User: The target is a DUF3870 domain-containing protein from Aquificaceae, with this sequence: MGAIGPYHYKVWVIGDILDRYESCKNGARKPKAKLFVKPSEEKKLNRNAYFENVVIYAVDIENIIESLESPLREIIAGRYFEGDVRTFMEDFGIRSRREARRLIVRAVNKFFHEVERYRRSTKNTA

The starting design is an 88-residue minibinder: PSLDEAAMNFFQAMKAFQINGLDAFDEQEKAYKQFSKVARGVSLSEFDKALEKLAKAYGMSEKEYQKKKKIFHAFKADFDAGLDDDDQ

Predicted structure:
Amino acid sequence: MGAIGPYHYKVWVIGDILDRYESCKNGARKPKAKLFVKPSEEKKLNRNAYFENVVIYAVDIENIIESLESPLREIIAGRYFEGDVRTFMEDFGIRSRREARRLIVRAVNKFFHEVERYRRSTKNTA
Amino acid sequence: PSLDEAAMNFFQAMKAFQINGLDAFDEQEKAYKQFSKVARGVSLSEFDKALEKLAKAYGMSEKEYQKKKKIFHAFKADFDAGLDDDDQ
């Protein structure tokens, strides 16, 4: 049995990843002061590595999103897994609620798996 | 660990994930699994008492607490349902 958590845990995790990704993109251009580190703690962090890590993180997450096949990519990028399934159905012309939910579940699981794979890759190269 | 400890450990792991990103991924997954094991079958009343203690320990506003409570109730439902969420 795989070491993956249940669906709601996965949704929570990828939501946090995407929140961080979106903030990192804005942080590269408009950093939010309280997102990662208090100002008083900056001395304990490698300031250059922190900013470089923020930019690299956003690029790597974006690459993972872009590697997904349609409509999974659009489900993740548009965060259709967080909203009313009817919005996704309307936007993609899907008549079956069951099929729409199946696609959303598949997108969540696939993205979570790709993040795990990315994590193993970065851990090995560090 | 007790229910209170497991909830606290999981919340701390989620906080670490927010700060350190993917470097804290394994720690978060481990803490989640332990929380699931301890919380499975626990009454909602006892579960909510643990969440209230967590909220107090971290100084959560009522708004923050209700948001976290909703999320943790979704986790609790997964714990109790015995869903086969590991299969993809």

Where does it sit?

Model: It covers a mostly helical site. Binder helix 4 meets target P6, H8, Y9 and W12, helix 1 reaches target D16, I17 and R20, and helix 2 lies along target F112 to K123. Every structure and outcome here is a computational prediction, not an assay result.

User: In the first trial, how does binding shift, if at all, with I19L?

Model: It isn't predicted to shift. This helix 1 residue only grazes target R20, and the similarly hydrophobic leucine adds just a brush with target Y50. Binder D85 leaves target P6. The start remains the best design so far.

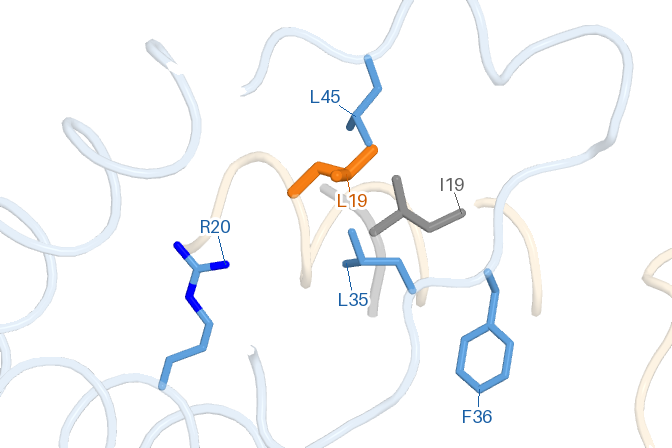
I19L is shown with the old side chain gray, the new one orange, and target R20, L35, F36 and L45 blue. The close-ups each come from a single predicted structure, whose polar contacts are dashed; the text follows the consensus of the predictions, so the two can differ.

User: Should I expect N20D, E29D and I71M to leave binding intact?

Model: Yes, predicted binding is intact, though the pose moves. Shortening binder E29 relieves a like-charge approach to target E116, while D20 loses a faint touch on target R20. Methionine, like isoleucine, rests on target W12. None is kept.

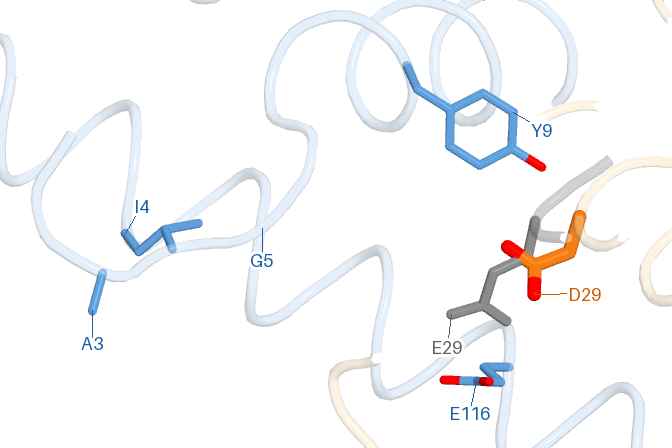
E29D is shown with target Y9 and E116.

User: Does the F25M, D26N and A74S variant outperform the start?

Model: No, they are predicted to perform alike. Methionine still covers target F112, V115, E116 and R119, and serine still meets target H8. Neutral asparagine trades salt bridges with target R119 and K123 for a hydrogen bond to R119.

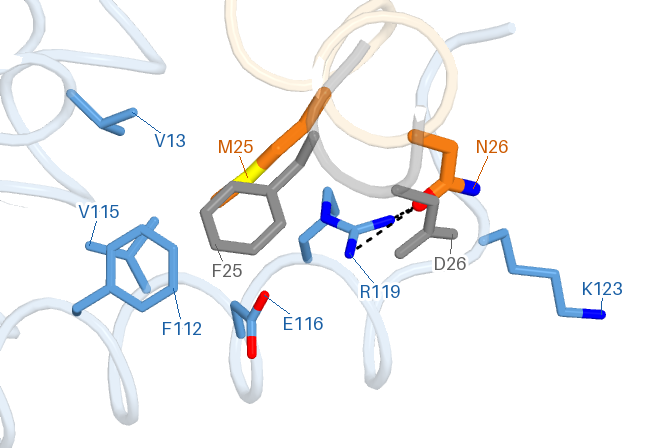
F25M and D26N are shown with target F112, V115, R119 and K123.

User: How does binding shift with F75G?

Model: The prediction shifts downward. On helix 4, binder F75 lies against target H8, Y9 and W12, and the variant cannot be placed reliably. Glycine has no side chain, so it probably leaves that aromatic patch uncovered.

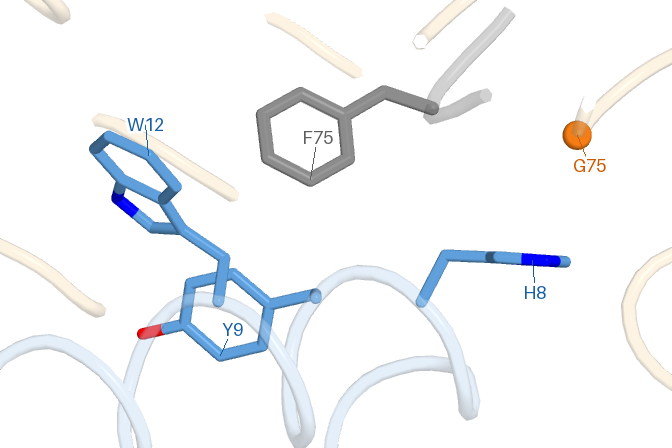
F75G is laid onto the earlier pose, beside target H8, Y9 and W12.

User: Will D78R leave binding intact, or change it?

Model: It is expected to change it for the worse. Binder D78 rests on target P6 and H8, hydrogen bonding to the histidine's backbone and side chain. Arginine is longer, positive and a donor, so it likely cannot replace those bonds, though its pose is uncertain.

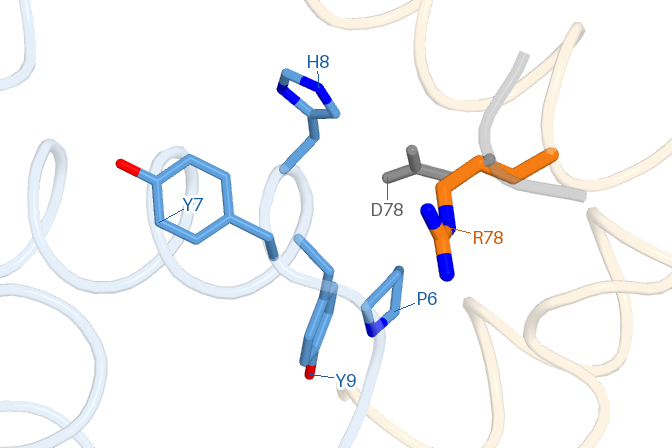
D78R is shown with target P6, Y7, H8 and Y9.

User: Does K33G outperform the start?

Model: No, their computed binding is alike. Neither residue at this helix 2 position makes lasting contact with the target, which may explain the tolerance.

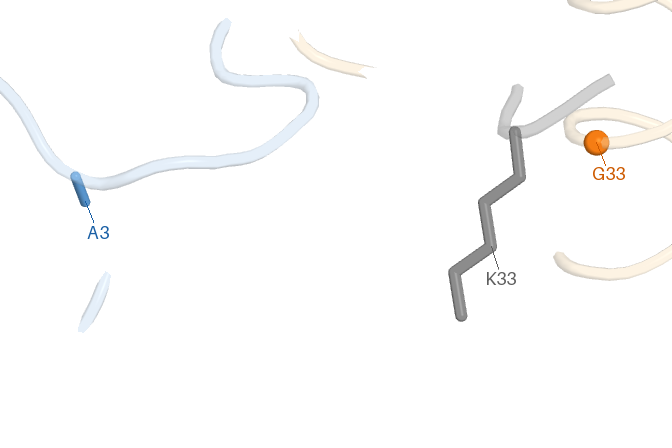
K33G is shown with target A3.

User: Is there any shift with Q18W, F25V and Q28V?

Model: Predicted binding falls, and no dependable pose emerges. Originally, binder Q18 makes a backbone hydrogen bond to target R20, F25 covers the patch around target F112, and Q28 hydrogen bonds to target Y9. Added bulk, lost surface or lost polarity could each contribute.

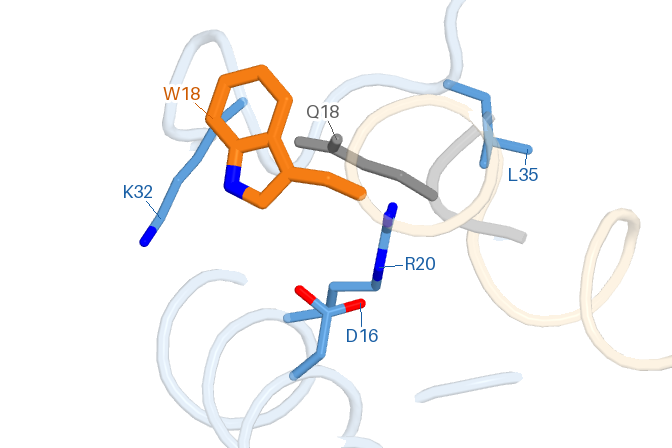
Q18W is shown with target D16, R20, K32 and L35.

User: Should F17Y, Y32D and F75S leave binding intact?

Model: No, it is modelled as worse, with the pose unresolved. In the start, binder F17 meets target D16 and I17, Y32 meets target P6 and Y9, and F75 covers the aromatic patch. Losing that last ring is a plausible cause, given F75G, but this trial cannot separate the changes.

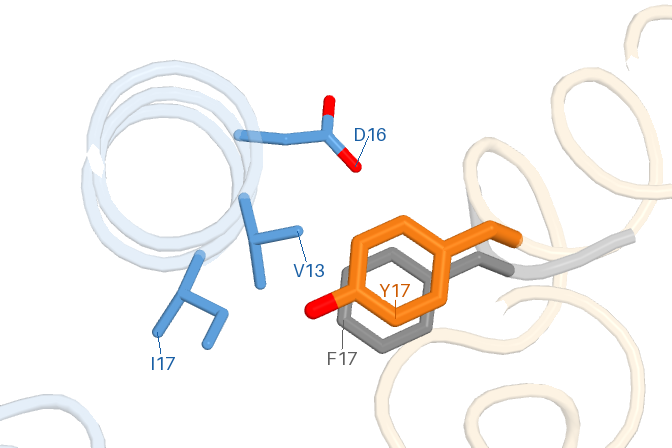
F17Y is laid onto the earlier pose, beside target V13, D16 and I17.

User: Does the M14I, A74H and D85M variant outperform the start?

Model: No, the predictions are alike. Binder positions 14 and 74 stay on target W12 and H8, respectively. Methionine extends the loop's reach from target P6 to Y9 and F112, yet that extra hydrophobic contact brings no net gain in this combination.

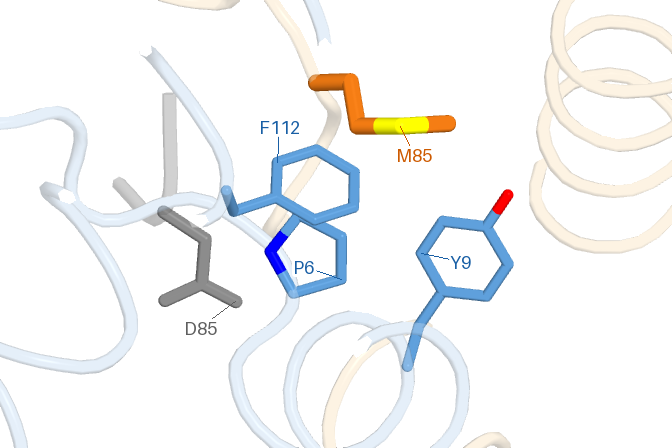
D85M is shown with target P6, Y9 and F112, the old binder laid onto the new pose.

User: How does binding shift, if at all, with F10I?

Model: No shift is predicted. Binder F10 leans on target Y9, whereas the smaller isoleucine has no stable partner, so that contact appears dispensable. The start is still the best design so far.

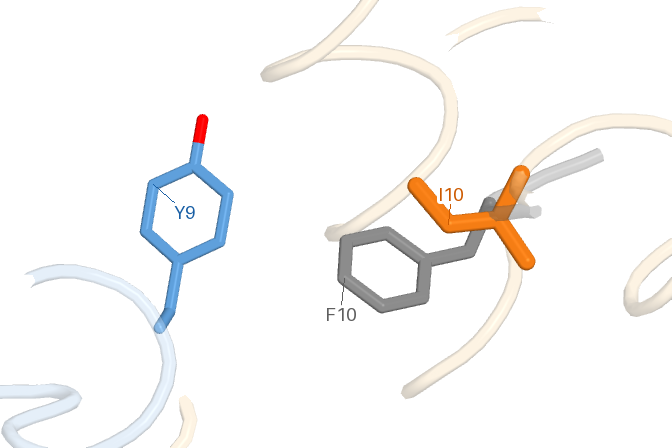
F10I is shown with target Y9.

User: Should I expect F25L, Y58E and D87L to leave binding intact, or change it?

Model: Expect a large change for the better in predicted binding. On helix 2, leucine gives up phenylalanine's contacts with target F112, V115 and E116, keeps R119 and adds V13. Binder position 58 has no firm contact before or after. In the binder's tail, L87 settles on target P6, where aspartate had no regular partner. Binder D85 leaves that proline, and binder Q18 gains target W12.

Leucine plausibly suits proline's nonpolar ring, but no single change can take the credit. All three are carried forward in the best design so far.

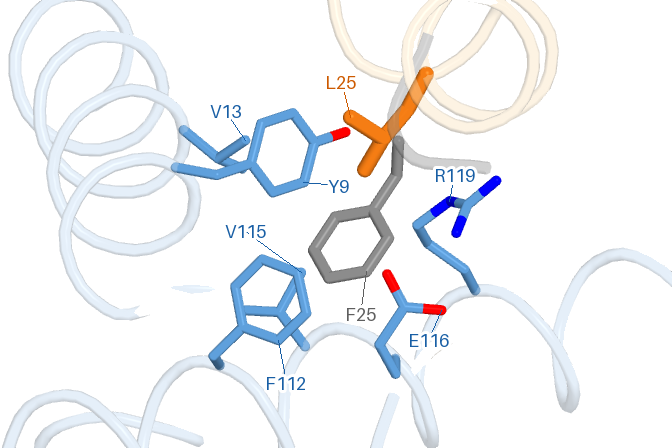
F25L is shown with target V13, F112, V115, E116 and R119.

User: Does adding F11S, G21E and I71K outperform that design?

Model: No, it is predicted to underperform by a wide margin. Binder position 11 stays out of steady contact, E21 skims target N53 as well as R20, and K71 meets target W12, which I71 no longer holds in this design. The pose moves, taking binder F17 and L25 off target V13 and binder Q18 off target W12. Losing an aromatic side chain or a loop glycine might disturb the binder's shape. None is kept.

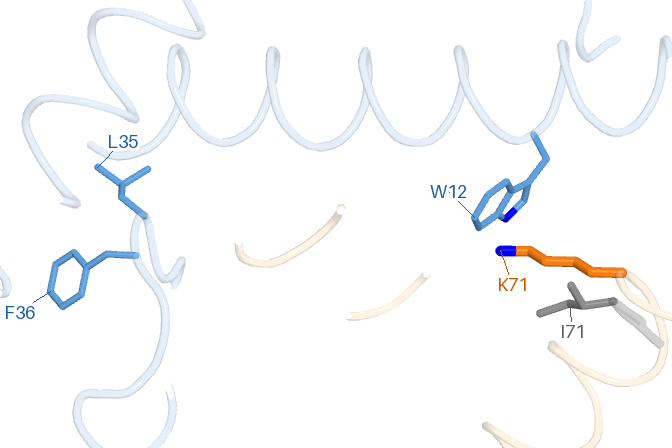
I71K is shown with target W12, L35 and F36.

User: Can you tell me how binding shifts with Q28L?

Model: The prediction shifts upward. On helix 2, glutamine hydrogen bonds to target Y9 and W12 and rests against Y9. Leucine keeps only the packing, which suggests that a nonpolar neighbor suits these rings better. Elsewhere, binder K15 gains target V37, F17 gains target W12 and K68 gains target L35, while L25 leaves target V13. Q28L joins the best design so far.

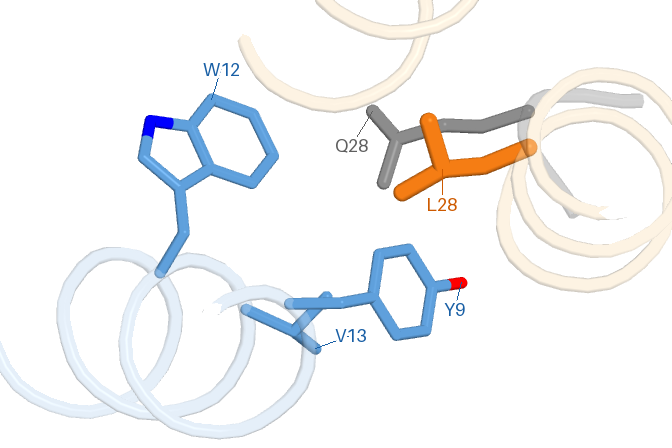
Q28L is shown with target Y9, W12 and V13.

User: Will D84V leave binding intact, or change it?

Model: It is computed to leave it intact. This loop aspartate only brushes target P6, and valine finds no lasting partner. Other contacts reshuffle, with binder Q18 gaining target L35 and I19 losing target L45. The change is not kept.

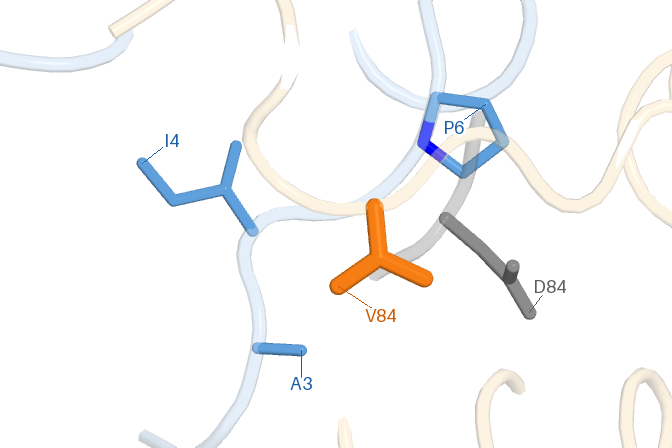
D84V is shown with target A3, I4 and P6.

User: Does the K15H, K68V and F75W variant outperform the best design so far?

Model: No, it is predicted to underperform. Histidine replaces binder K15's salt bridge to target E41 with a hydrogen bond, and bonds to the backbone of target F36, but stops packing against F36 and V37. Valine still touches target L35, without lysine's hydrogen bond to that backbone or its contact with target F36. Tryptophan keeps the aromatic patch and adds a bond to the backbone of target H8. The lysines' reach and charge may be missed, though tryptophan's bulk could also matter.

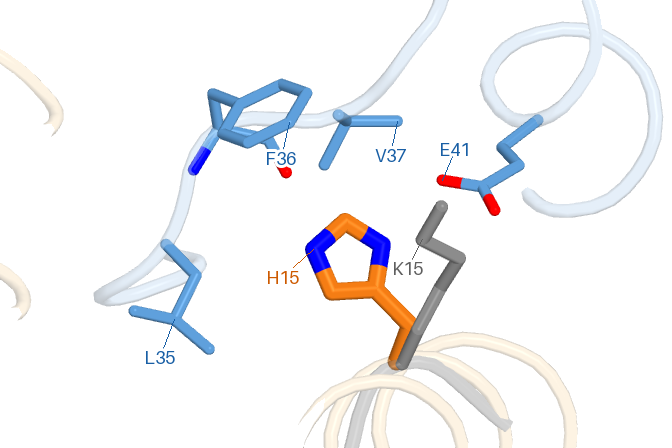
K15H is shown with target L35, F36, V37 and E41.

User: How does binding shift with A24Q, K68L and L83D?

Model: It isn't expected to shift. Binder position 24 stays out of contact. Leucine keeps target F36 but loses L35, suggesting that lysine's hydrogen bond there is not essential. Aspartate retains target G5 and adds P6. None is carried forward.

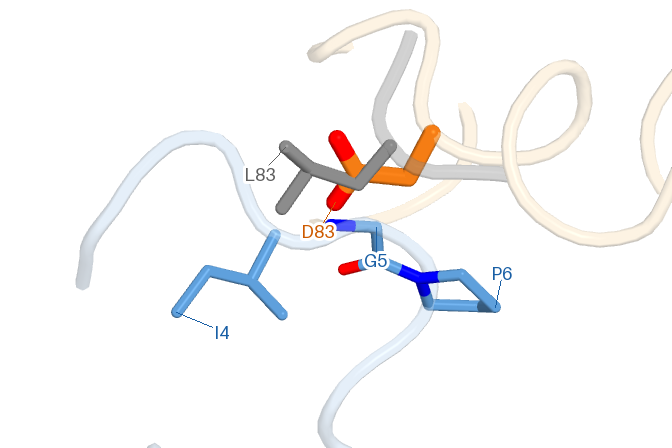
L83D is shown with target I4, G5 and P6.

User: Which design ranks best overall?

Model: The one carrying F25L, Q28L, Y58E and D87L, predicted to bind far better than the start: PSLDEAAMNFFQAMKAFQINGLDALDELEKAYKQFSKVARGVSLSEFDKALEKLAKAEGMSEKEYQKKKKIFHAFKADFDAGLDDDLQ

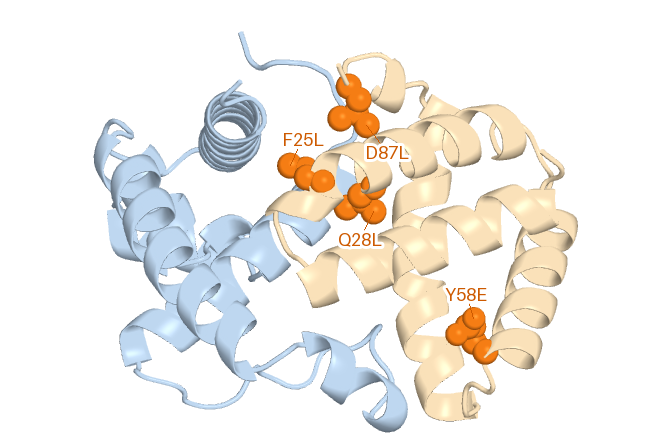
The final complex shows the target in pale blue, the binder in pale orange, and side chains that differ from the start as orange spheres.

User: What does this target want from a binder?

Model: The predictions favor nonpolar cover for target P6, Y9 and W12, supplied by binder M14, F17, L28, Y32, F75 and L87. Single changes give the clearest support to phenylalanine at 75, leucine at 28, and aspartate at 78 for hydrogen bonding to target H8.

In the confidently modelled final interface, binder F11, I71 and F72 also gather around target F36, and L22 meets target I17, Y57 and Y118. Opposite charges pair binder K15 with target E41, E58 with target K38, and D26 with target R119 and K123, though no trial isolates these pairs, and a variant with neutral N26 holds level.

The predictions argue against glycine at binder position 75 and arginine at 78. They also disfavor, as groups, F11S with G21E and I71K, Q18W with F25V and Q28V, and K15H with K68V and F75W. Binder positions 10, 19, 33 and 84 tolerate the changes tried.